# Fitting a nanobody to dihydrofolate reductase

How can one binder satisfy greasy side chains, exposed backbone and a positive charge within a single site? That is the problem posed by this dihydrofolate reductase from Alphaproteobacteria, where nonpolar surfaces need covering and polar groups need partners to replace the water they lose.

Target sequence: MALIRGFIASSLDGRVADAAGGVEWLAPFRKVDPGYGAFIDLVGTVVMGRSTYDQIPSLGMGWPYAGKRGFVVTSRRGDPVQRGVRFWREGLPALVERLRDLDDGDAWVVGGAGLLAAFADQGALDRLSLLIAPVLLGEGTPLFPERSGAPRGLVLRGAASLAMGVVRLDYELPPLKSGRALGRGGAGAASRPPSPPDGAQA

Starting nanobody (VHH): QVQLVESGGGLVQAGGSLRLSCAASGILLSKVETAWYRQDPGKQRALVARILKSGSTSYDDSVKGRFTISRDNAKNTVHLQMNSLKPEDTAVYYCNAYILFLFLDYWGQGTQVTVSS

The predicted pose of the binder on its target:
Amino acid sequence: MALIRGFIASSLDGRVADAAGGVEWLAPFRKVDPGYGAFIDLVGTVVMGRSTYDQIPSLGMGWPYAGKRGFVVTSRRGDPVQRGVRFWREGLPALVERLRDLDDGDAWVVGGAGLLAAFADQGALDRLSLLIAPVLLGEGTPLFPERSGAPRGLVLRGAASLAMGVVRLDYELPPLKSGRALGRGGAGAASRPPSPPDGAQA
Amino acid sequence: QVQLVESGGGLVQAGGSLRLSCAASGILLSKVETAWYRQDPGKQRALVARILKSGSTSYDDSVKGRFTISRDNAKNTVHLQMNSLKPEDTAVYYCNAYILFLFLDYWGQGTQVTVSS
């Protein structure tokens, strides 16, 4: 059964984007190896929101995740321009069921943060790899928006100090218990982890 | 199919100049950060010059005042003008394009610059 994973960077105060919605504050940490190579090797399927997807054609690019299936969560009409990508309009529970049936690797929820939070709220986010940059933003898009409900416990799977004061945390999110689900996901956020280390792609 | 292809390297006497070019296909350089890196044998690639999608530039201290990075959006190329070359500038130079929100980092094959005294 495929795991559903997040891989994302935040400031120390838990923001994934600054007040302008940008991620330029991560640029100084580009040289830090976040462990992306090992992470992406686990992934057979990439899941993203429509606004994240739409940026790819705007860069003049084809599908950058060659050999990996793509799902784009959207209510808007249209078809993807890339092969191996499907627009998903049937809701998250049905998508989670589809992802769990895959046997060719795990699923990565690229972002935004609203989509990541929605997966977590449904008990459908199994692992979160979080890169904490040594920056206080003060404002901006939270990684997880405020929700009513009881606190939810997580299991730490790993922690590492990286270069330039960046910390990587790897959490497991245990399955939700009946009648004990935390609040639903909502607010969107940029999900832009630091650069992978030196390596040619394409 | 992103490709970056460097050109303009070669052998030059100390005090001379070279202009490196990087032609991109399958990506719009105006939309991403691009950079020139150098690599000495047995070492990791080191940043030489960087141009952000905004057009803002930055340079390693060893090349400030001598090298200029620029981008031609119409031709989808990035350039490194290398003036007052020194033997210490001898290295393989790589073009790099980086897409932060996708974790994608693209490199050319490199071009050799050799500065003889």
């Amino acid at each position: 059964m495929a795991l559903i994973r997040g891989f994302i960077a935040s400031s120390l105060d838990g923001r994934v984007a600054d007040a302008a919605g940008g991620v330029e504050w991560l640029a100084p940490f580009r040289k830090v190896d976040p462990g992306y190579g090992a992470f992406i090797d686990l992934v057979g399927t990439v899941v993203m929101g429509r606004s994240t997807y739409d940026q790819i054609p705007s860069l003049g690019m084809g599908w950058p995740y060659a050999g990996k299936r793509g799902f784009v969560v959207t209510s808007r009409r249209g078809d993807p321009v890339q092969r191996g990508v499907r627009f998903w309009r049937e809701g998250l529970p049905a998508l989670v069921e589809r992802l769990r049936d895959l046997d060719d690797g795990d699923a990565w929820v690229v972002g935004g943060a609203g989509l990541l939070a929605a997966f977590a709220d449904q008990g459908a986010l199994d692992r979160l790899s979080l890169l904490i940059a040594p920056v206080l933003l003060g404002e901006g898009t939270p990684l997880f928006p405020e929700r009513s409900g009881a606190p939810r416990g997580l299991v730490l799977r790993g922690a590492a100090s990286l270069a330039m004061g960046v910390v990587r945390l790897d959490y497991e999110l245990p399955p939700l218990k009946s009648g004990r689900a935390l609040g639903r996901g909502g607010a969107g956020a940029a999900s832009r982890p630091p650069s992978p280390p030196d390596g040619a792609q394409a | 199919q992103v490709q970056l292809v460097e050109s303009g390297g070669g052998l030059v006497q100390a005090g001379g100049s070279l202009r490196l070019s990087c032609a991109a296909s399958g990506i719009l350089l105006s939309k991403v950060e691009t950079a020139w890196y150098r690599q000495d044998p047995g070492k990791q690639r080191a940043l030489v010059a960087r141009i952000l999608k905004s057009g803002s530039t930055s340079y390693d201290d060893s090349v400030k005042g001598r090298f200029t990075i620029s981008r031609d959006n119409a031709k989808n190329t990035v350039h490194l003008q290398m003036n007052s070359l020194k033997p210490e500038d001898t290295a393989v130079y790589y073009c790099n394009a980086y897409i932060l929100f996708l974790f994608l980092d693209y490199w050319g094959q490199g071009t050799q610059v050799t500065v003889s005294s």

Both chains are numbered sequentially, without antibody-specific numbering, and every mutation is in the binder. All structures and outcomes here are predictions, with no affinity measurement behind them.

At the outset, the binder's CDR3 places F103 against the target's F7, Y36 and W108. Binder residues V2, I27, L28, K31, I99 and Y106 gather around the target's L59 and M61, while E33, N96, Y98 and D105 surround its R30. Each design is built on the running best and compared with it.

## 1. What does Y98R/F101L do in CDR3?

The modelled interface is about level with the start, which remains the running best. Like the tyrosine before it, R98 lies against the target's R30, adding a backbone hydrogen bond but bringing like charges together. L101 trades the target's Q55 and L59 for V23, and binder residues I99 and L102 lose some nonpolar contact. Gains and losses may cancel.

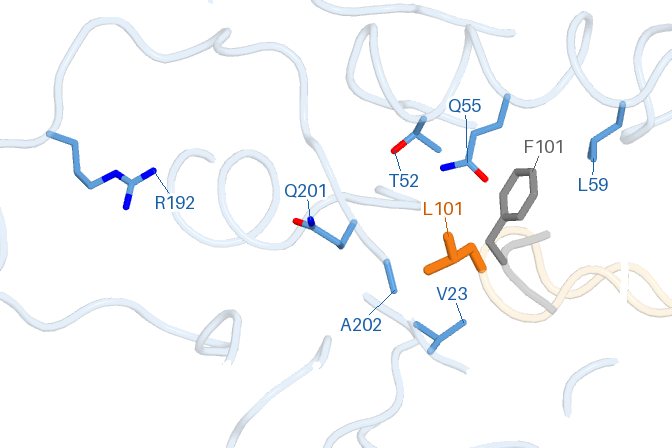
F101L near the target's V23, Q55 and L59, with the old side chain gray, the new one orange and target residues blue. These views use one predicted model apiece and draw its polar contacts as dashes; the description keeps to bonds found in a majority of the models.

## 2. How does Y98Q/F103W compare?

The modelled interface improves, and both mutations are carried forward. W103 keeps the phenylalanine's partners and also reaches the target's I8, P34 and L131. Its ring NH offers a donor that phenylalanine lacks, and it hydrogen-bonds to the backbone of the target's F7. Neutral Q98 hydrogen-bonds to the target's R30. Together these plausibly outweigh losses elsewhere, including the binder's D105 salt bridge.

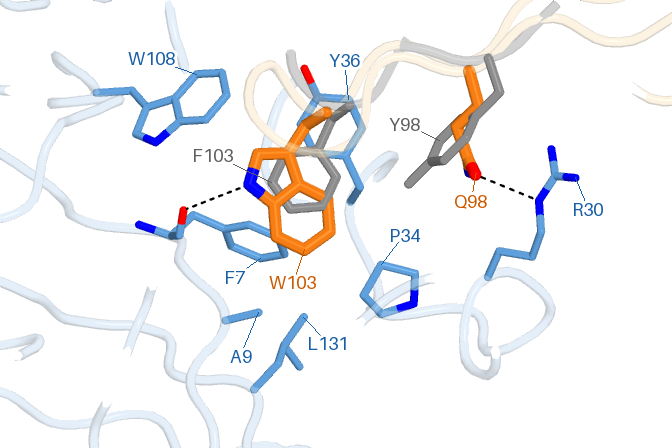
Y98Q/F103W with the target's F7, R30, Y36 and W108.

## 3. What follows from E33Y/F101M/L102V?

A large deterioration follows, and the model cannot place the binder reliably. In the running best, CDR1's E33 forms a salt bridge with the target's R30, F101 meets its Q55, and L102 touches its I56. Losing the charge or shortening the leucine could matter, but the three mutations cannot be separated.

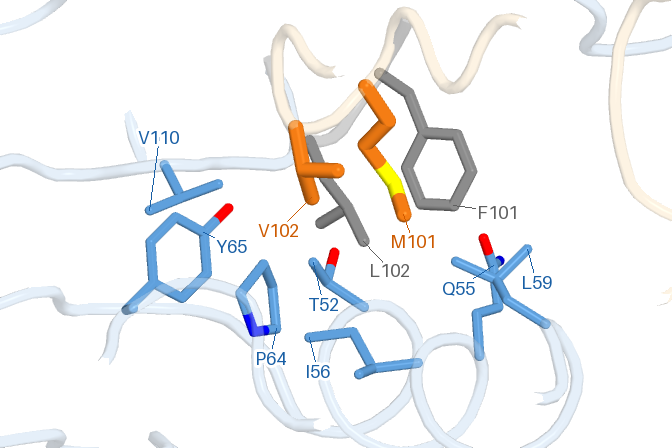
F101M/L102V with the target's Q55, I56 and Y65.

## 4. What happens with R50W/L104F?

The modelled interface deteriorates sharply. Position 50 in CDR2 only grazes the target before and after. L104 rests against the target's P64 and Y65, whereas F104 keeps only P64. Despite new contacts elsewhere, the binder's E33 salt bridge and W103 bond to the target's F7 disappear, suggesting that the added bulk disturbs neighbouring interactions.

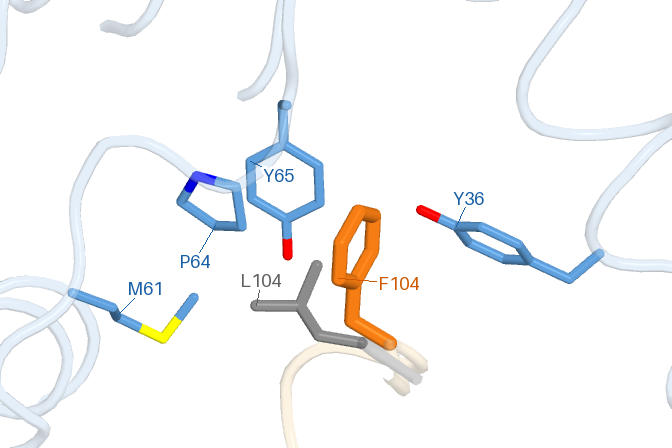
L104F with the target's Y36, P64 and Y65.

## 5. Where does L28M/N96G/L104S lead?

It leads to a far poorer modelled interface, with no dependable binding geometry. Before mutation, the binder's L28 covers the target's L59 and G60, N96 hydrogen-bonds to its R30, and L104 covers its P64 and Y65. Glycine cannot supply that side-chain bond and serine offers little nonpolar surface, so several supports may go at once.

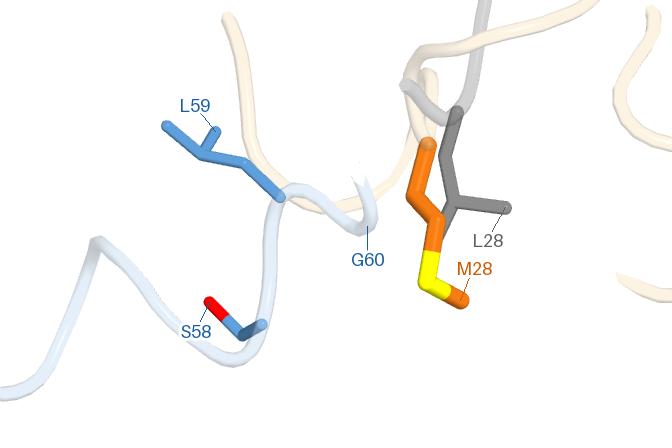
L28M with the target's S58, L59 and G60.

## 6. What is the effect of G26A/I99A/Y106I?

The modelled interface deteriorates badly, leaving the binder's position uncertain. Its G26 only brushes the target, but I99 and Y106 lie against the target's L59 and M61 respectively. Smaller side chains may leave this patch poorly covered, and replacing glycine could also constrain CDR1.

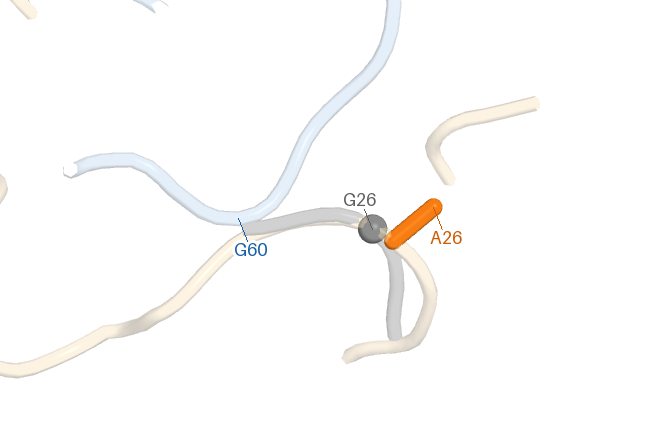
G26A beside the target's G60.

## 7. What does T57I/F101R bring?

The modelled interface is essentially unchanged, so neither mutation is kept. Position 57 in CDR2 makes no lasting target contact with either side chain. R101 gives up the phenylalanine's contact with the target's Q55 and hydrogen-bonds to its G21 backbone, apparently an even exchange here.

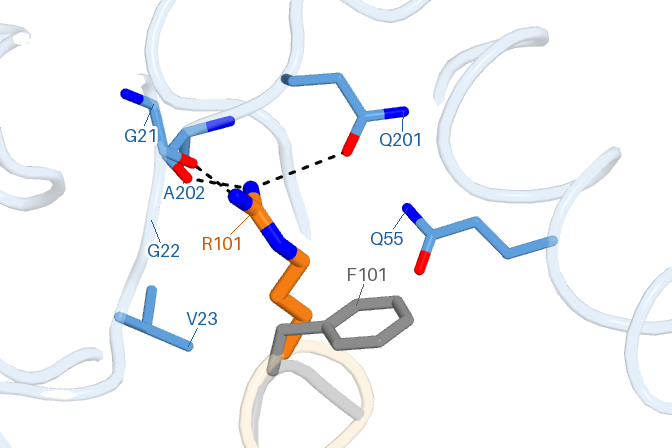
F101R with the target's G21, V23 and Q55.

## 8. How does F101L/L102K/L104E fare?

The modelled interface deteriorates greatly, and no trustworthy arrangement emerges. F101L appeared in design 1 without overall harm, so suspicion falls more on the other two mutations. They put charges where the binder's leucines touch the target's I56, P64 and Y65, and burying charge against such surfaces is usually costly.

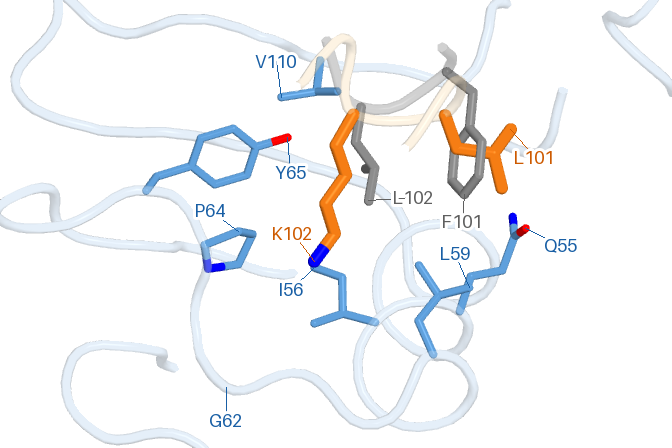
F101L/L102K, overlaid on the earlier design's pose, with the target's Q55, I56 and Y65.

## 9. What comes of L28A/F101M/Y106W?

A steep deterioration of the modelled interface results. The binder's A28 retains the backbone hydrogen bond to the target's L59 but loses the leucine's nonpolar contact with L59 and G60. M101 moves from the target's Q55 to V23, and W106 still meets its M61. The lost cover at position 28 is a plausible cause, though it is not isolated.

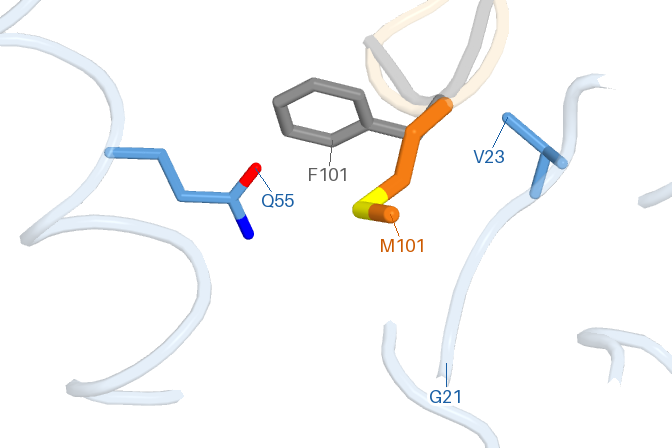
F101M with the target's G21, V23 and Q55.

## 10. What does I27T/Q98E change?

The modelled interface becomes much worse, and the binder has no reliable placement. Glutamate might seem a natural partner for the target's R30, which Q98 hydrogen-bonds, but it adds another acid to the binder's E33 and D105. Meanwhile, threonine offers the target's M61 less nonpolar surface than I27 does. Either change could be responsible.

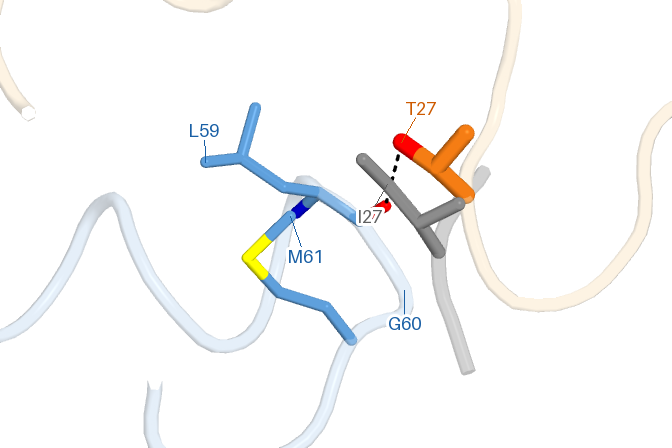
I27T with the target's L59, G60 and M61.

## 11. And what about I27A/N96Y?

The modelled interface deteriorates severely, with no well-defined complex. Alanine removes most of the side chain that meets the target's M61, while tyrosine puts a large ring where a compact amide hydrogen-bonds to its R30. Both designs that shrink the binder's I27 fare poorly, although each carries a second mutation.

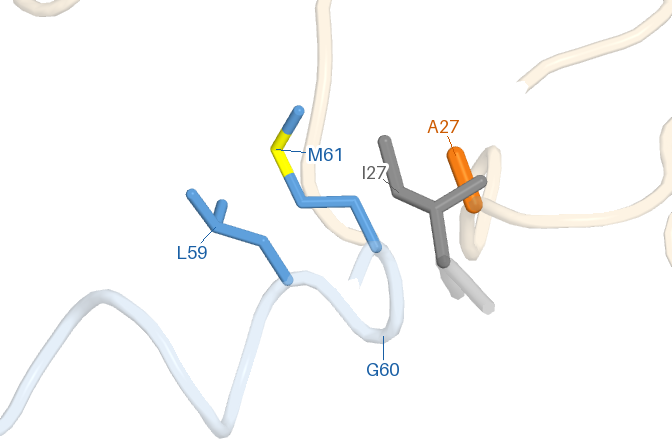
I27A with the target's L59, G60 and M61.

## 12. What does K53P/F101R do?

The modelled interface improves, making this the running best. R101 again leaves the target's Q55 to hydrogen-bond to its G21 backbone, now also touching V23, and the binder's V32 gains contact with the target's L59. Position 53 has no persistent target contact before or after. Since F101R brought no net gain in design 7, proline may help by shaping CDR2, but the contacts do not establish this.

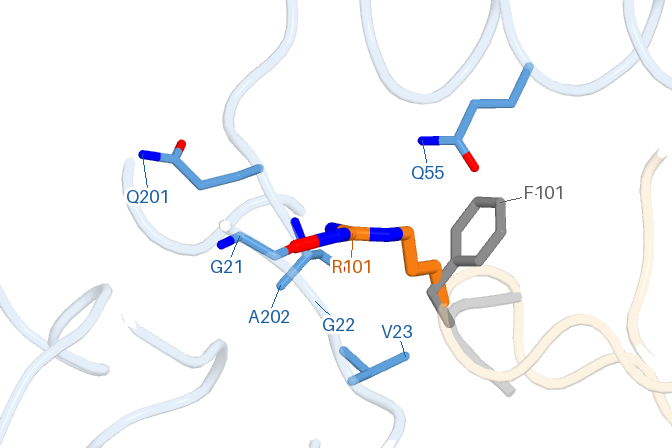
F101R with the target's G21, G22, V23 and Q55.

## 13. How does T34V/Q98Y/L100Q turn out?

It improves the modelled interface, and all three mutations stay. The restored Y98 lies against the target's R30 without glutamine's hydrogen bond, Q100 keeps the leucine's contacts with its V23 and L26, and position 34 remains out of steady contact. The binder's Y37 lets go of the target's R30, but in CDR2, R50 engages the target's A27 and L52 its E24. That wider footprint may explain the gain.

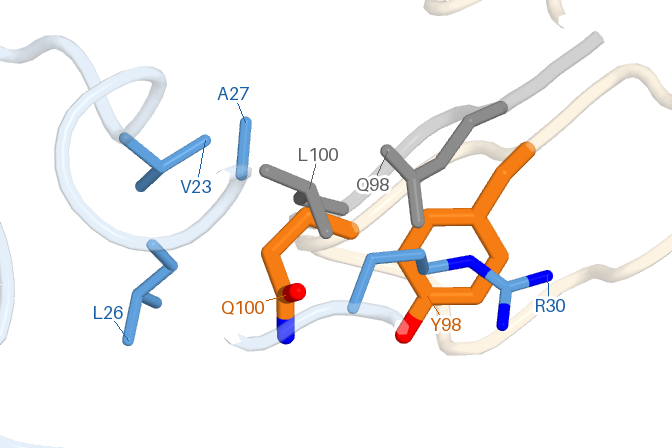
Q98Y/L100Q with the target's V23, L26, A27 and R30.

## 14. What results from N96F/D105S/Y106F?

The modelled interface deteriorates markedly, and the binder shifts. F96 touches the target's R30 without asparagine's hydrogen bond, and S105 only skims it where aspartate formed a salt bridge. F106 still meets the target's M61, but the binder's L28 and K31 slide from the target's L59 to G60. Losing both polar links together may loosen the binder's alignment.

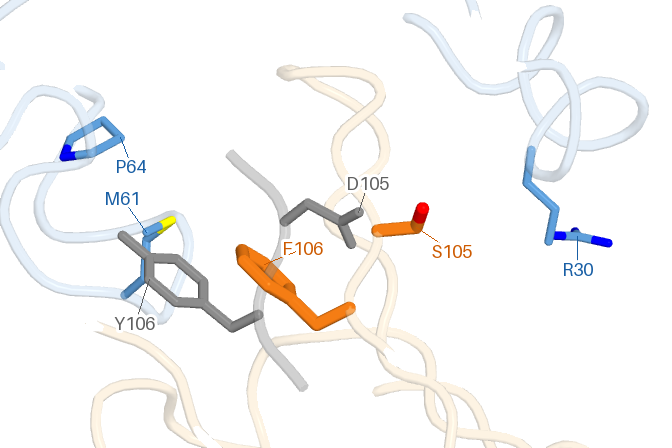
D105S/Y106F with the target's R30, M61 and P64.

## 15. What happens under I99R/L104Y?

The deterioration is large, and the model finds no convincing placement. Arginine brings charge to where the binder's I99 meets the target's nonpolar L59, and tyrosine enlarges the side chain beside its P64 and Y65. Smaller, charged and aromatic replacements for L104 have all accompanied steep declines, hinting at a close fit for leucine, though none is tested alone.

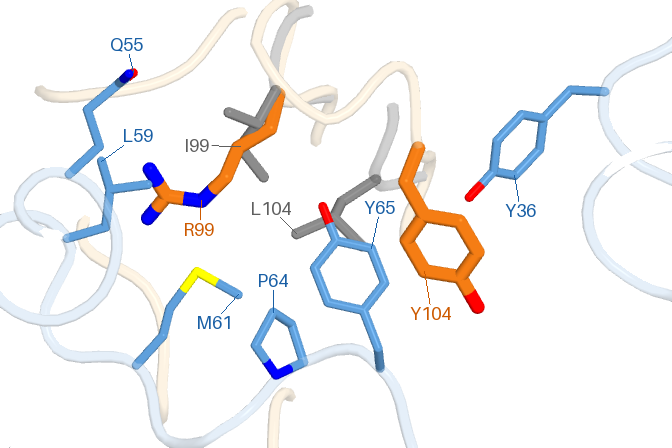
I99R/L104Y, overlaid on the earlier design's pose, with the target's L59, P64 and Y65.

## 16. What does S58A/D105S yield?

The modelled interface improves, and this becomes the running best. The binder's position 58, in CDR2, makes no steady target contact either way. S105 replaces aspartate's salt bridge to the target's R30 with a hydrogen bond, while the binder's E33 regains its own salt bridge and I99 reaches the target's M61. One acid with neutral partners may suffice for that arginine. Unlike design 14, which also carries D105S, this design retains N96 and Y106.

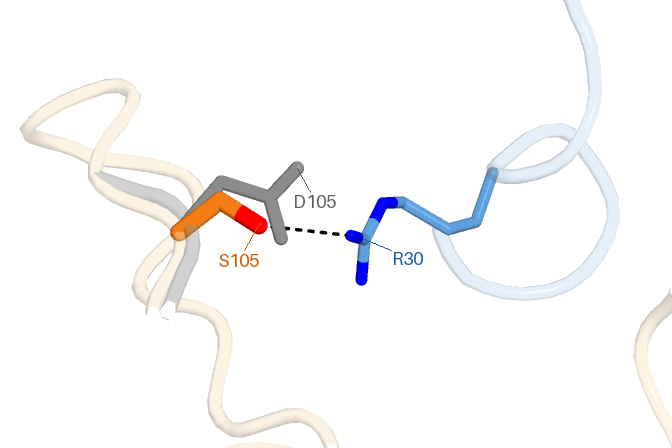
D105S beside the target's R30.

## 17. What is the result of L102A/W103I?

The modelled interface deteriorates drastically, and the binder's location becomes unclear. L102 hydrogen-bonds to the target's Y65 through its backbone, which alanine could in principle preserve. Isoleucine, however, can neither reproduce W103's bond to the target's F7 backbone nor match its broad nonpolar surface, making that mutation the likelier cause.

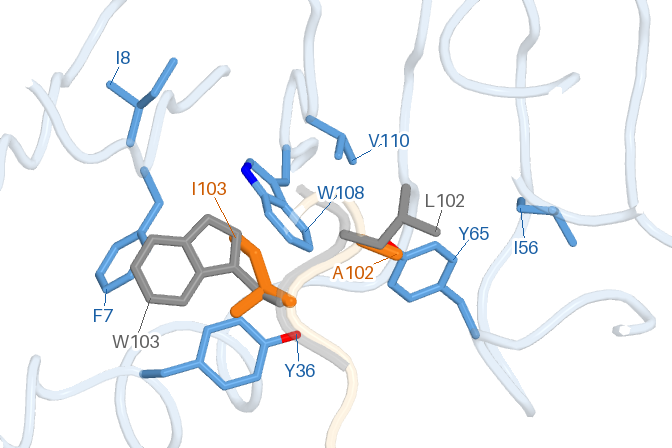
L102A/W103I, overlaid on the earlier design's pose, with the target's F7, Y36, Y65 and W108.

## What does this target want from a binder?

Design 16 is the best overall, with a confidently modelled interface greatly improved over the start. It carries T34V/K53P/S58A/L100Q/F101R/F103W/D105S.

Final sequence: QVQLVESGGGLVQAGGSLRLSCAASGILLSKVEVAWYRQDPGKQRALVARILPSGSTAYDDSVKGRFTISRDNAKNTVHLQMNSLKPEDTAVYYCNAYIQRLWLSYWGQGTQVTVSS

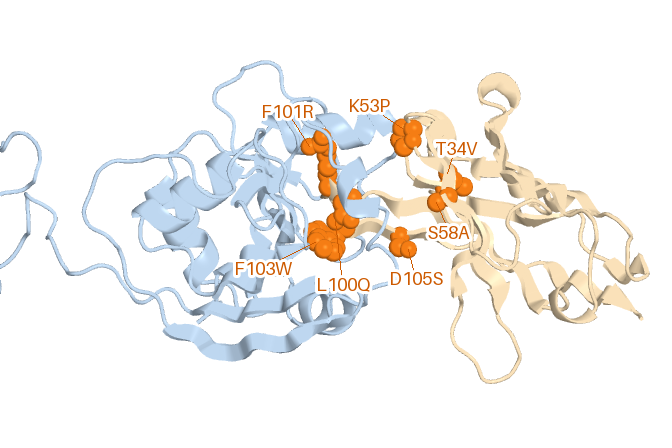
The whole final complex, with the target pale blue, the binder pale orange and side chains that differ from the start as orange spheres.

The predictions favor a large aromatic with a hydrogen-bond donor at binder position 103, set among the target's F7, I8, A9, P34, Y36 and W108. They also favor substantial nonpolar side chains, the binder's I27, L28, I99 and Y106, over the target's L59 and M61, and leucines at 102 and 104 beside its Y65.

Around the target's R30, the preferred arrangement is a salt bridge from the binder's E33, neutral hydrogen bonds from N96 and S105, and cover from Y98. Binder positions 100 and 101 accept long polar side chains near the target's G21, V23 and L26, while CDR2 extends the interface to its E24 and A27.

The predictions argue against shrinking or charging the nonpolar contacts, replacing the binder's L104, or giving up its N96 hydrogen bond. Because every design combines mutations, these preferences are inferences from recurring patterns.